# A helical minibinder on the strands and loops of dCTP deaminase

The surface that this binder covers on dCTP deaminase is built from short strands and neighbouring loops. It mixes valine, isoleucine, phenylalanine and proline with polar and charged side chains. The binder has 64 residues and meets this surface with its second and third helices. Every structure and outcome described here is computed, and none has been measured.

Target sequence: MGLKADCWIRQKAVEDGMIEPFCEDQIGKGVVSYGLSSYGYDIRVSDEFKIFTNVNAEVVDPKHFDERNVVDFKGDVCIVPPNSFALARTVEYFRIPRNVLAICVGKSTYARCGIIVNVTPFEPEFEGHITIEISNTTPLPAKIYANEGIAQVLFFEGDEDCEVSYKDKRGKYQHQRGITLPKIL

Starting binder: DPDDNVTDDELKDMVRDAIANGMIVSDRLFAEQQLENWGDRKLSKGLRRYLMVLVRRFERRMAQ

At the outset, binder helix 2 places S26 against target P82 and P141, L29 against target P141, and F30 against target I51, I79 and P81. Binder Q33 hydrogen bonds to the target backbone at V77 and I79. From helix 3, L47 meets target V71, Y50 and V53 gather around target V55, and R49 lies near the like charge of target R68.

## Helix 2 and the adjoining loop along the target strand

Round 1 makes the replacement N37Y in helix 2, and the design ranks higher. The asparagine touches target F73, whereas the tyrosine reaches both F73 and K74. An aromatic ring can lie against another ring and along the hydrocarbon stem of a lysine, which may explain the gain. Although binder F30 loses contact with target I79, and binder R49 with target R68, Y37 is carried forward.

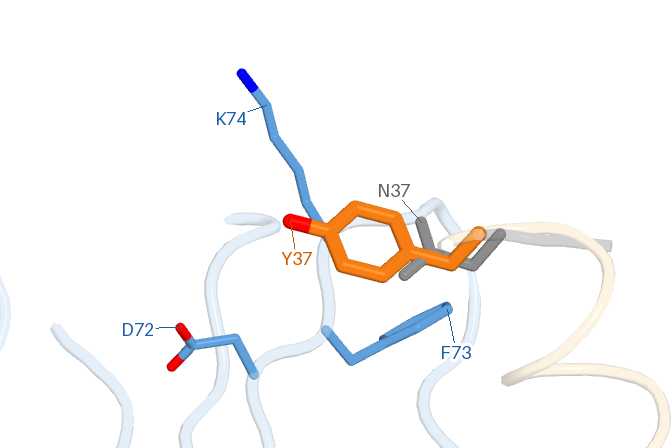
N37Y beside target D72, F73 and K74, with the old side chain in gray, the new one in orange and target residues in blue. Only one of the repeated predictions is pictured each time, with dashes for its possible hydrogen bonds; the text follows the consensus of the predictions, so the two can differ.

Round 2 tries Q34N/Y37V, which is predicted to be very harmful. Beforehand, binder Q34 only grazes the target, while Y37 rests on target F73 and K74. The variant cannot be placed reliably, so its contacts are unknown. Valine may be too short to do the tyrosine's work, but the replacements cannot be judged separately. Neither is kept.

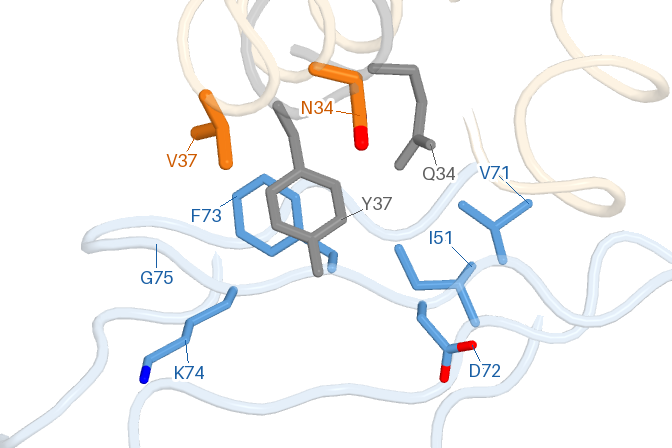
Q34N/Y37V, with target I51 and the stretch from V71 to G75.

With S44Q in round 3, the modelled interface improves. The serine, in the loop between helices 2 and 3, has no stable contact with the target. The longer glutamine lies against target V71 and D72 and hydrogen bonds to both the backbone and the side chain of D72. Its reach and its amide group probably suit this strand. Binder R49 also gains a hydrogen bond to target N56, and N37Y/S44Q becomes the best design so far.

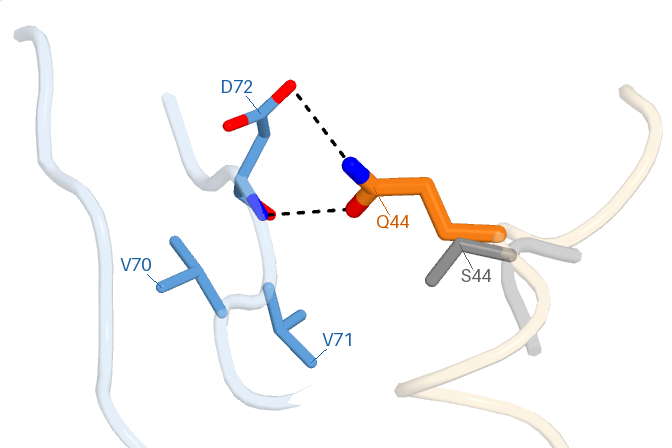
S44Q next to target V70, V71 and D72.

## Helix 2 at target I79, helix 3 at target V55 and V71

Round 4 combines Q33L/Y37F/R49N/Y50I and ranks far lower. Leucine cannot reproduce the hydrogen bond from binder Q33 to the backbone of target I79, and phenylalanine lacks the hydroxyl of Y37. In helix 3, shorter residues replace R49, which bonds to target N56, and Y50, which covers target T53 and V55. No trustworthy arrangement of the complex emerges, and no single replacement can be blamed. All are dropped.

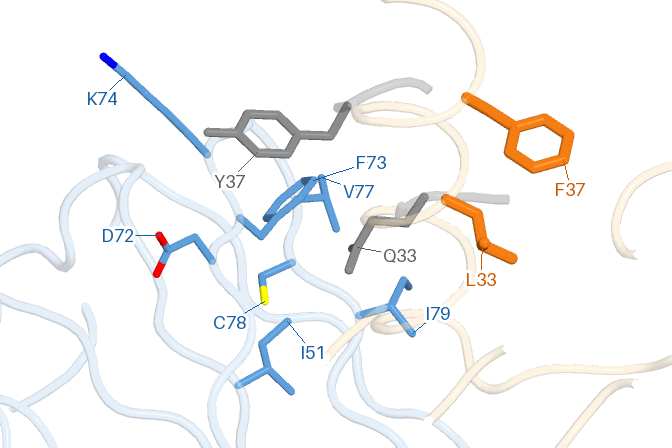
Q33L and Y37F, with the variant laid onto the earlier design's pose, near target F73, K74, V77, C78 and I79.

In round 5, Q33V/Q34A makes the modelled interaction weaker. Binder Q33 had touched target F73, C78 and I79 while bonding to the I79 backbone. Now the binder sits differently, with V33 against target I79 and P141 and A34 making no lasting contact. The shift suggests that the glutamine's directional hydrogen bond helps set the position of helix 2, although the change at 34 may contribute. Both glutamines stay.

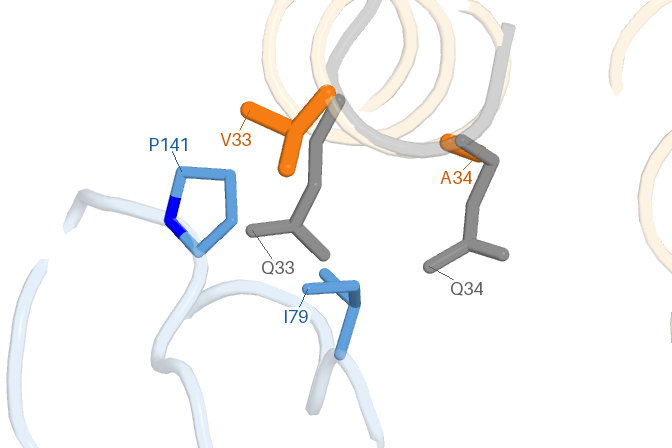
Q33V/Q34A near target I79 and P141, with the old binder laid onto the new pose.

Round 6 introduces L47Q in helix 3, and it is expected to hurt. Both side chains touch target V71, so the difference probably lies in the nature of the contact. A valine side chain offers an amide no hydrogen bond in exchange for the water it displaces. Leucine is retained.

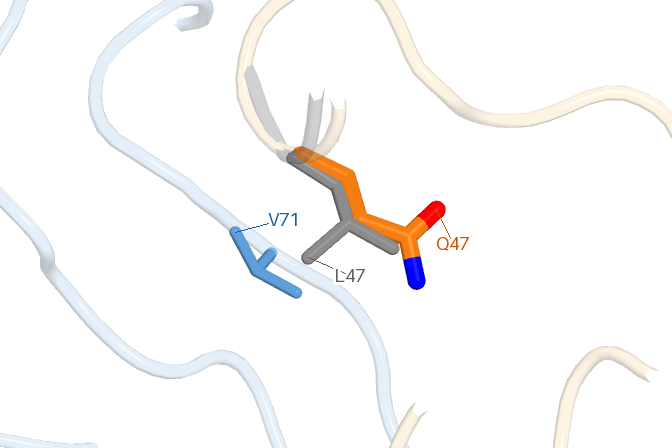
L47Q beside target V71.

Under L47Y/R49L, in round 7, the modelled interface deteriorates sharply. Binder position 47 still meets target V71, and position 49 still meets target V55 and N56, but leucine cannot form the arginine's hydrogen bond to N56. Binder Q44 also loses its packing and side-chain hydrogen bond with target D72, while binder K45 comes against the similarly charged target R68. The bulkier tyrosine may disturb the nearby loop, though its effect is not isolated. The pair is discarded.

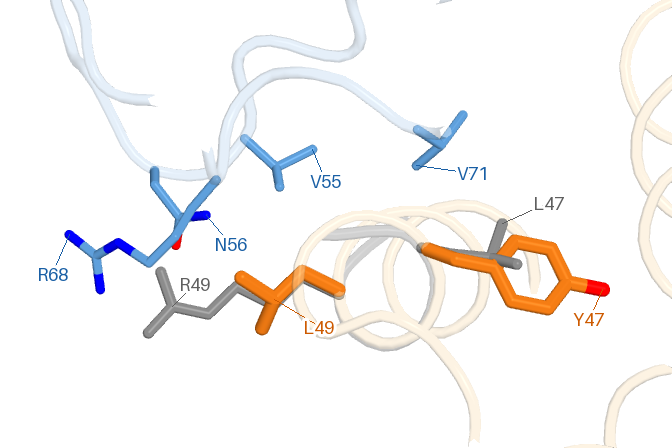
L47Y/R49L, with target V55, N56, R68 and V71.

## Around target D72 and F73, and the proline patch

Round 8 pairs Q34M/Q44S, and the ranking is essentially unchanged. Returning to serine removes the contacts of binder position 44 with target V71 and D72. Meanwhile M34 settles against target F73, which the glutamine only brushed, and binder W38 gains a hydrogen bond to the backbone of target D72. Since serine ranked below glutamine in round 3, the methionine plausibly offsets a loss. The best design so far remains N37Y/S44Q.

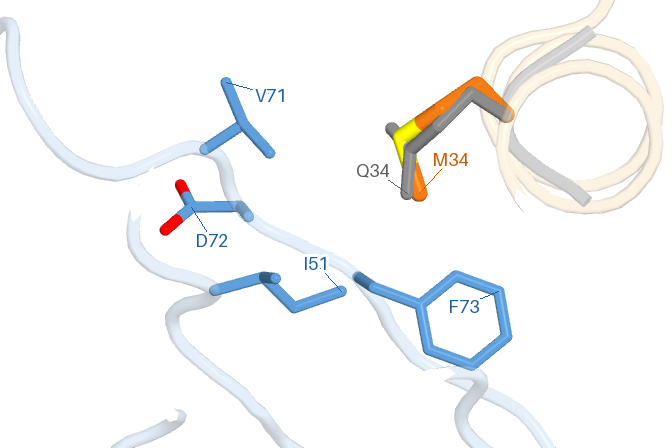
Q34M among target I51, V71, D72 and F73.

Round 9 tests Q44F, which ranks far lower. The glutamine's packing on target V71 and D72 and its hydrogen bonds disappear, and the ring finds no steady partner. Serine also lacks these contacts, so a large nonpolar group may carry some further cost in this loop. Q44 stays.

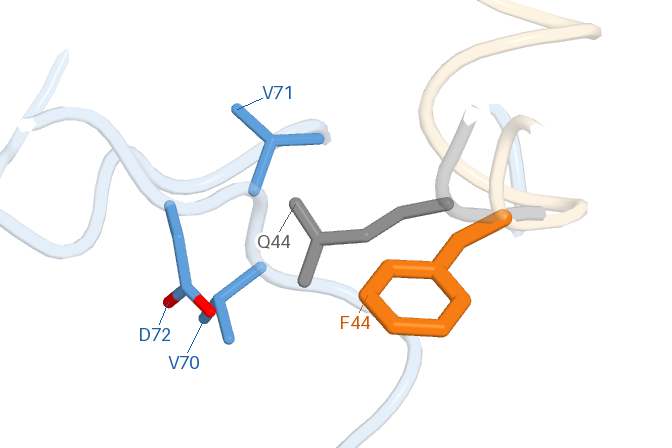
Q44F alongside target V70, V71 and D72.

S26I, in round 10, is predicted to be harmless but brings no clear gain. Isoleucine keeps the serine's contacts with target P82 and P141 and adds target L140. Extra nonpolar contact at this end of helix 2 appears to count for little, and the replacement is not adopted.

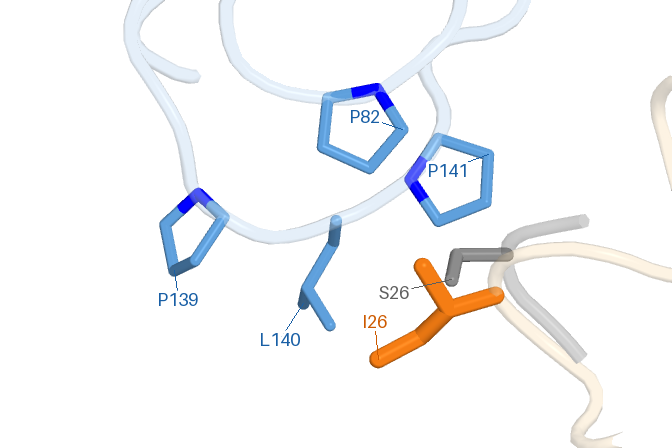
S26I facing target P82, P139, L140 and P141.

Round 11 makes L47M and leaves the modelled interaction about as strong as before. Methionine takes over the contact with target V71, and binder F30 regains target I79. Set beside L47Q, this suggests that nonpolar character matters more here than the exact shape of a medium-sized side chain. The design keeps leucine.

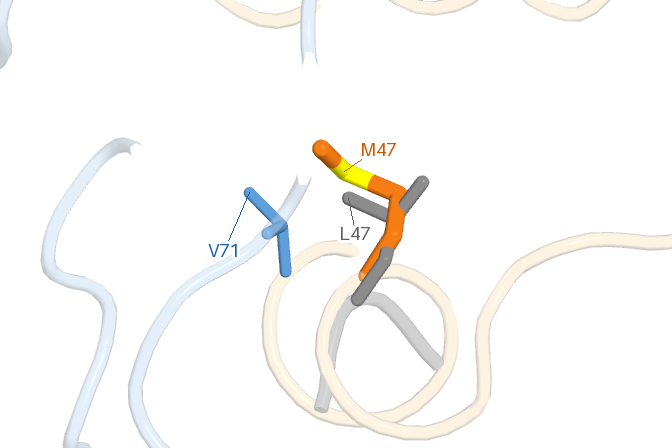
L47M next to target V71.

In round 12, Y37Q/W38L is expected to hurt greatly. Binder Q37 touches target F73 but not K74, as the original asparagine did, and L38 loses the tryptophan's glancing contact with target D72. Hydrogen bonds from binder Q44 to the target D72 side chain and from binder R49 to target N56 also vanish. New contacts from binder G46 and R49 to target R68 apparently do not compensate. The result fits a preference for aromatic residues here, without showing which ring matters more, and both are retained.

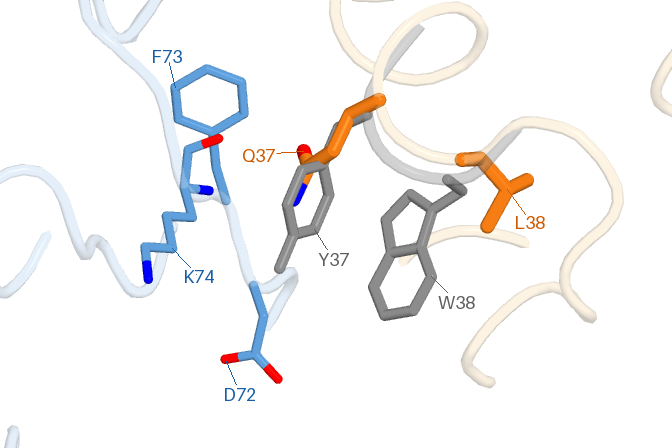
Y37Q/W38L beside target D72, F73 and K74.

Round 13 brings Q44I, and the modelled interaction gets much weaker. Isoleucine preserves the contact with target V71 but gives up both packing and hydrogen bonding at target D72. Together with Q44F, this implies that nonpolar bulk is a poor substitute for an amide able to pair with the strand's polar groups. Glutamine again stays.

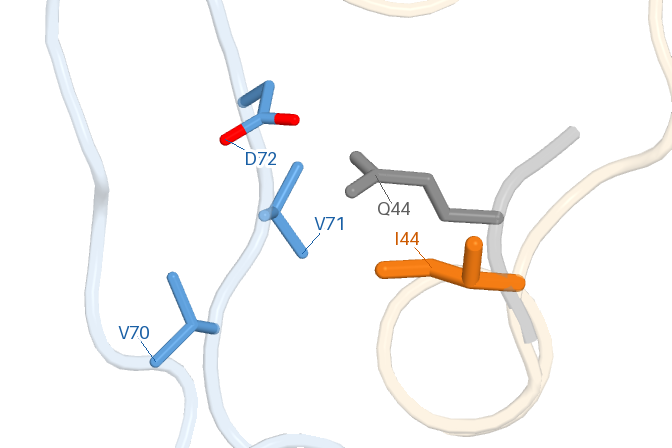
Q44I with target V70, V71 and D72.

Round 14 joins S26A/Q34M, and the combination is predicted to be helpful. Alanine only skims target P82 and P141, where serine had rested, while methionine turns a marginal contact with target F73 into a steady one. Binder W38 again bonds to the backbone of target D72, and the backbones of binder G46 and target R68 form a hydrogen bond. The resemblance to round 8 points toward M34, now with Q44 in place, but neither replacement is tested alone. Both enter the best design so far.

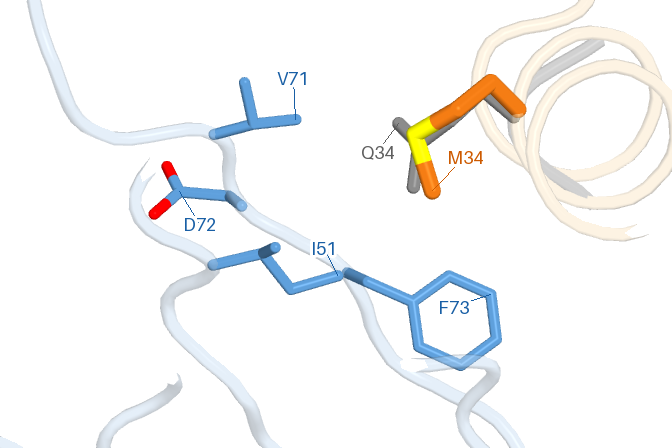
Q34M near target I51, V71, D72 and F73.

## Target I51, V55 and the D72 backbone

With F30V in round 15, the modelled interface deteriorates. The phenylalanine on helix 2 spans target I51 and P81, whereas valine reaches only P81. Binder M34 shifts from target F73 to V71, and the hydrogen bonds to the target D72 side chain and R68 backbone are lost. Binder A26 gains contact with target P82, and binder Q44 bonds to the backbone of target V70. The large ring probably fills a space that helps seat the helix, and it is kept.

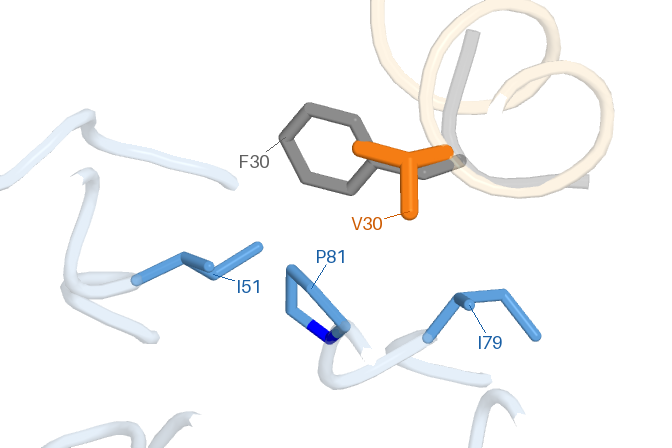
F30V against target I51, I79 and P81.

Round 16 makes V15A/W38Y/M52I/V53H, and the design ranks higher. Binder Y38 preserves the tryptophan's hydrogen bond to the backbone of target D72, though not its packing there. On helix 3, H53 rests against target V55, which the smaller valine scarcely reached. Binder positions 15 and 52 have no stable target contact before or after.

Elsewhere, binder A26 settles onto target P82 and P141. However, binder Q44 loses its bond to the target D72 side chain, binder Y50 leaves target P81, and binder R49 approaches the like charge of target R68. These mixed changes do not clearly explain the gain or single out a replacement, and all four are carried forward.

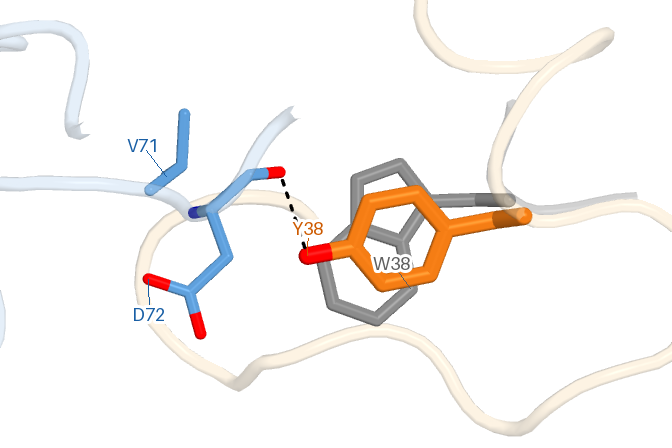
W38Y beside target V71 and D72.

## The interface as a whole

The best design overall comes from round 16 and carries V15A/S26A/Q34M/N37Y/W38Y/S44Q/M52I/V53H. It ranks far higher than the starting binder, and its interface is predicted with confidence.

Final binder: DPDDNVTDDELKDMARDAIANGMIVADRLFAEQMLEYYGDRKLQKGLRRYLIHLVRRFERRMAQ

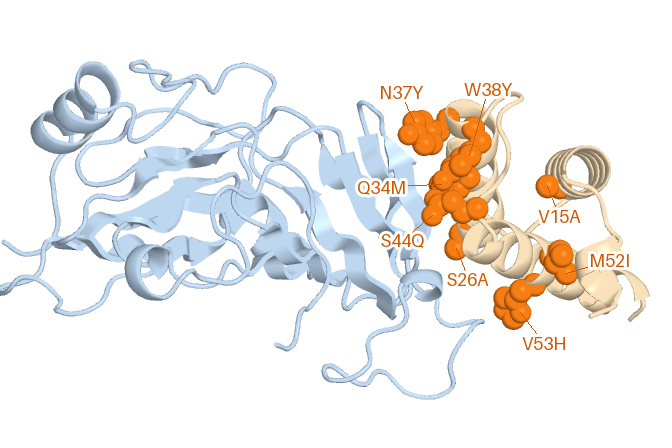
The whole final complex, with the target in pale blue, the binder in pale orange and side chains that differ from the start as orange spheres.

The predictions favor a binder that covers the target's nonpolar side chains while hydrogen bonding to its strand backbones. The best-supported choices are tyrosine at binder position 37 across target F73 and K74, glutamine at 44 against target V71 and D72, phenylalanine at 30 between target I51 and P81, and leucine or methionine at 47 on target V71.

Combined replacements give less direct support to glutamine at binder position 33 for the backbone of target I79, methionine at 34 for target F73, and an aromatic hydrogen-bond donor at 38 for the backbone of target D72. Binder R49, Y50 and H53 cover the target loop around V55, though their separate contributions are unknown, and position 26 appears tolerant.

The predictions argue against bulky nonpolar residues at binder position 44, a polar amide at 47, a small side chain at 30, and combinations that strip the ring from 37 or the hydrogen-bonding group from 33.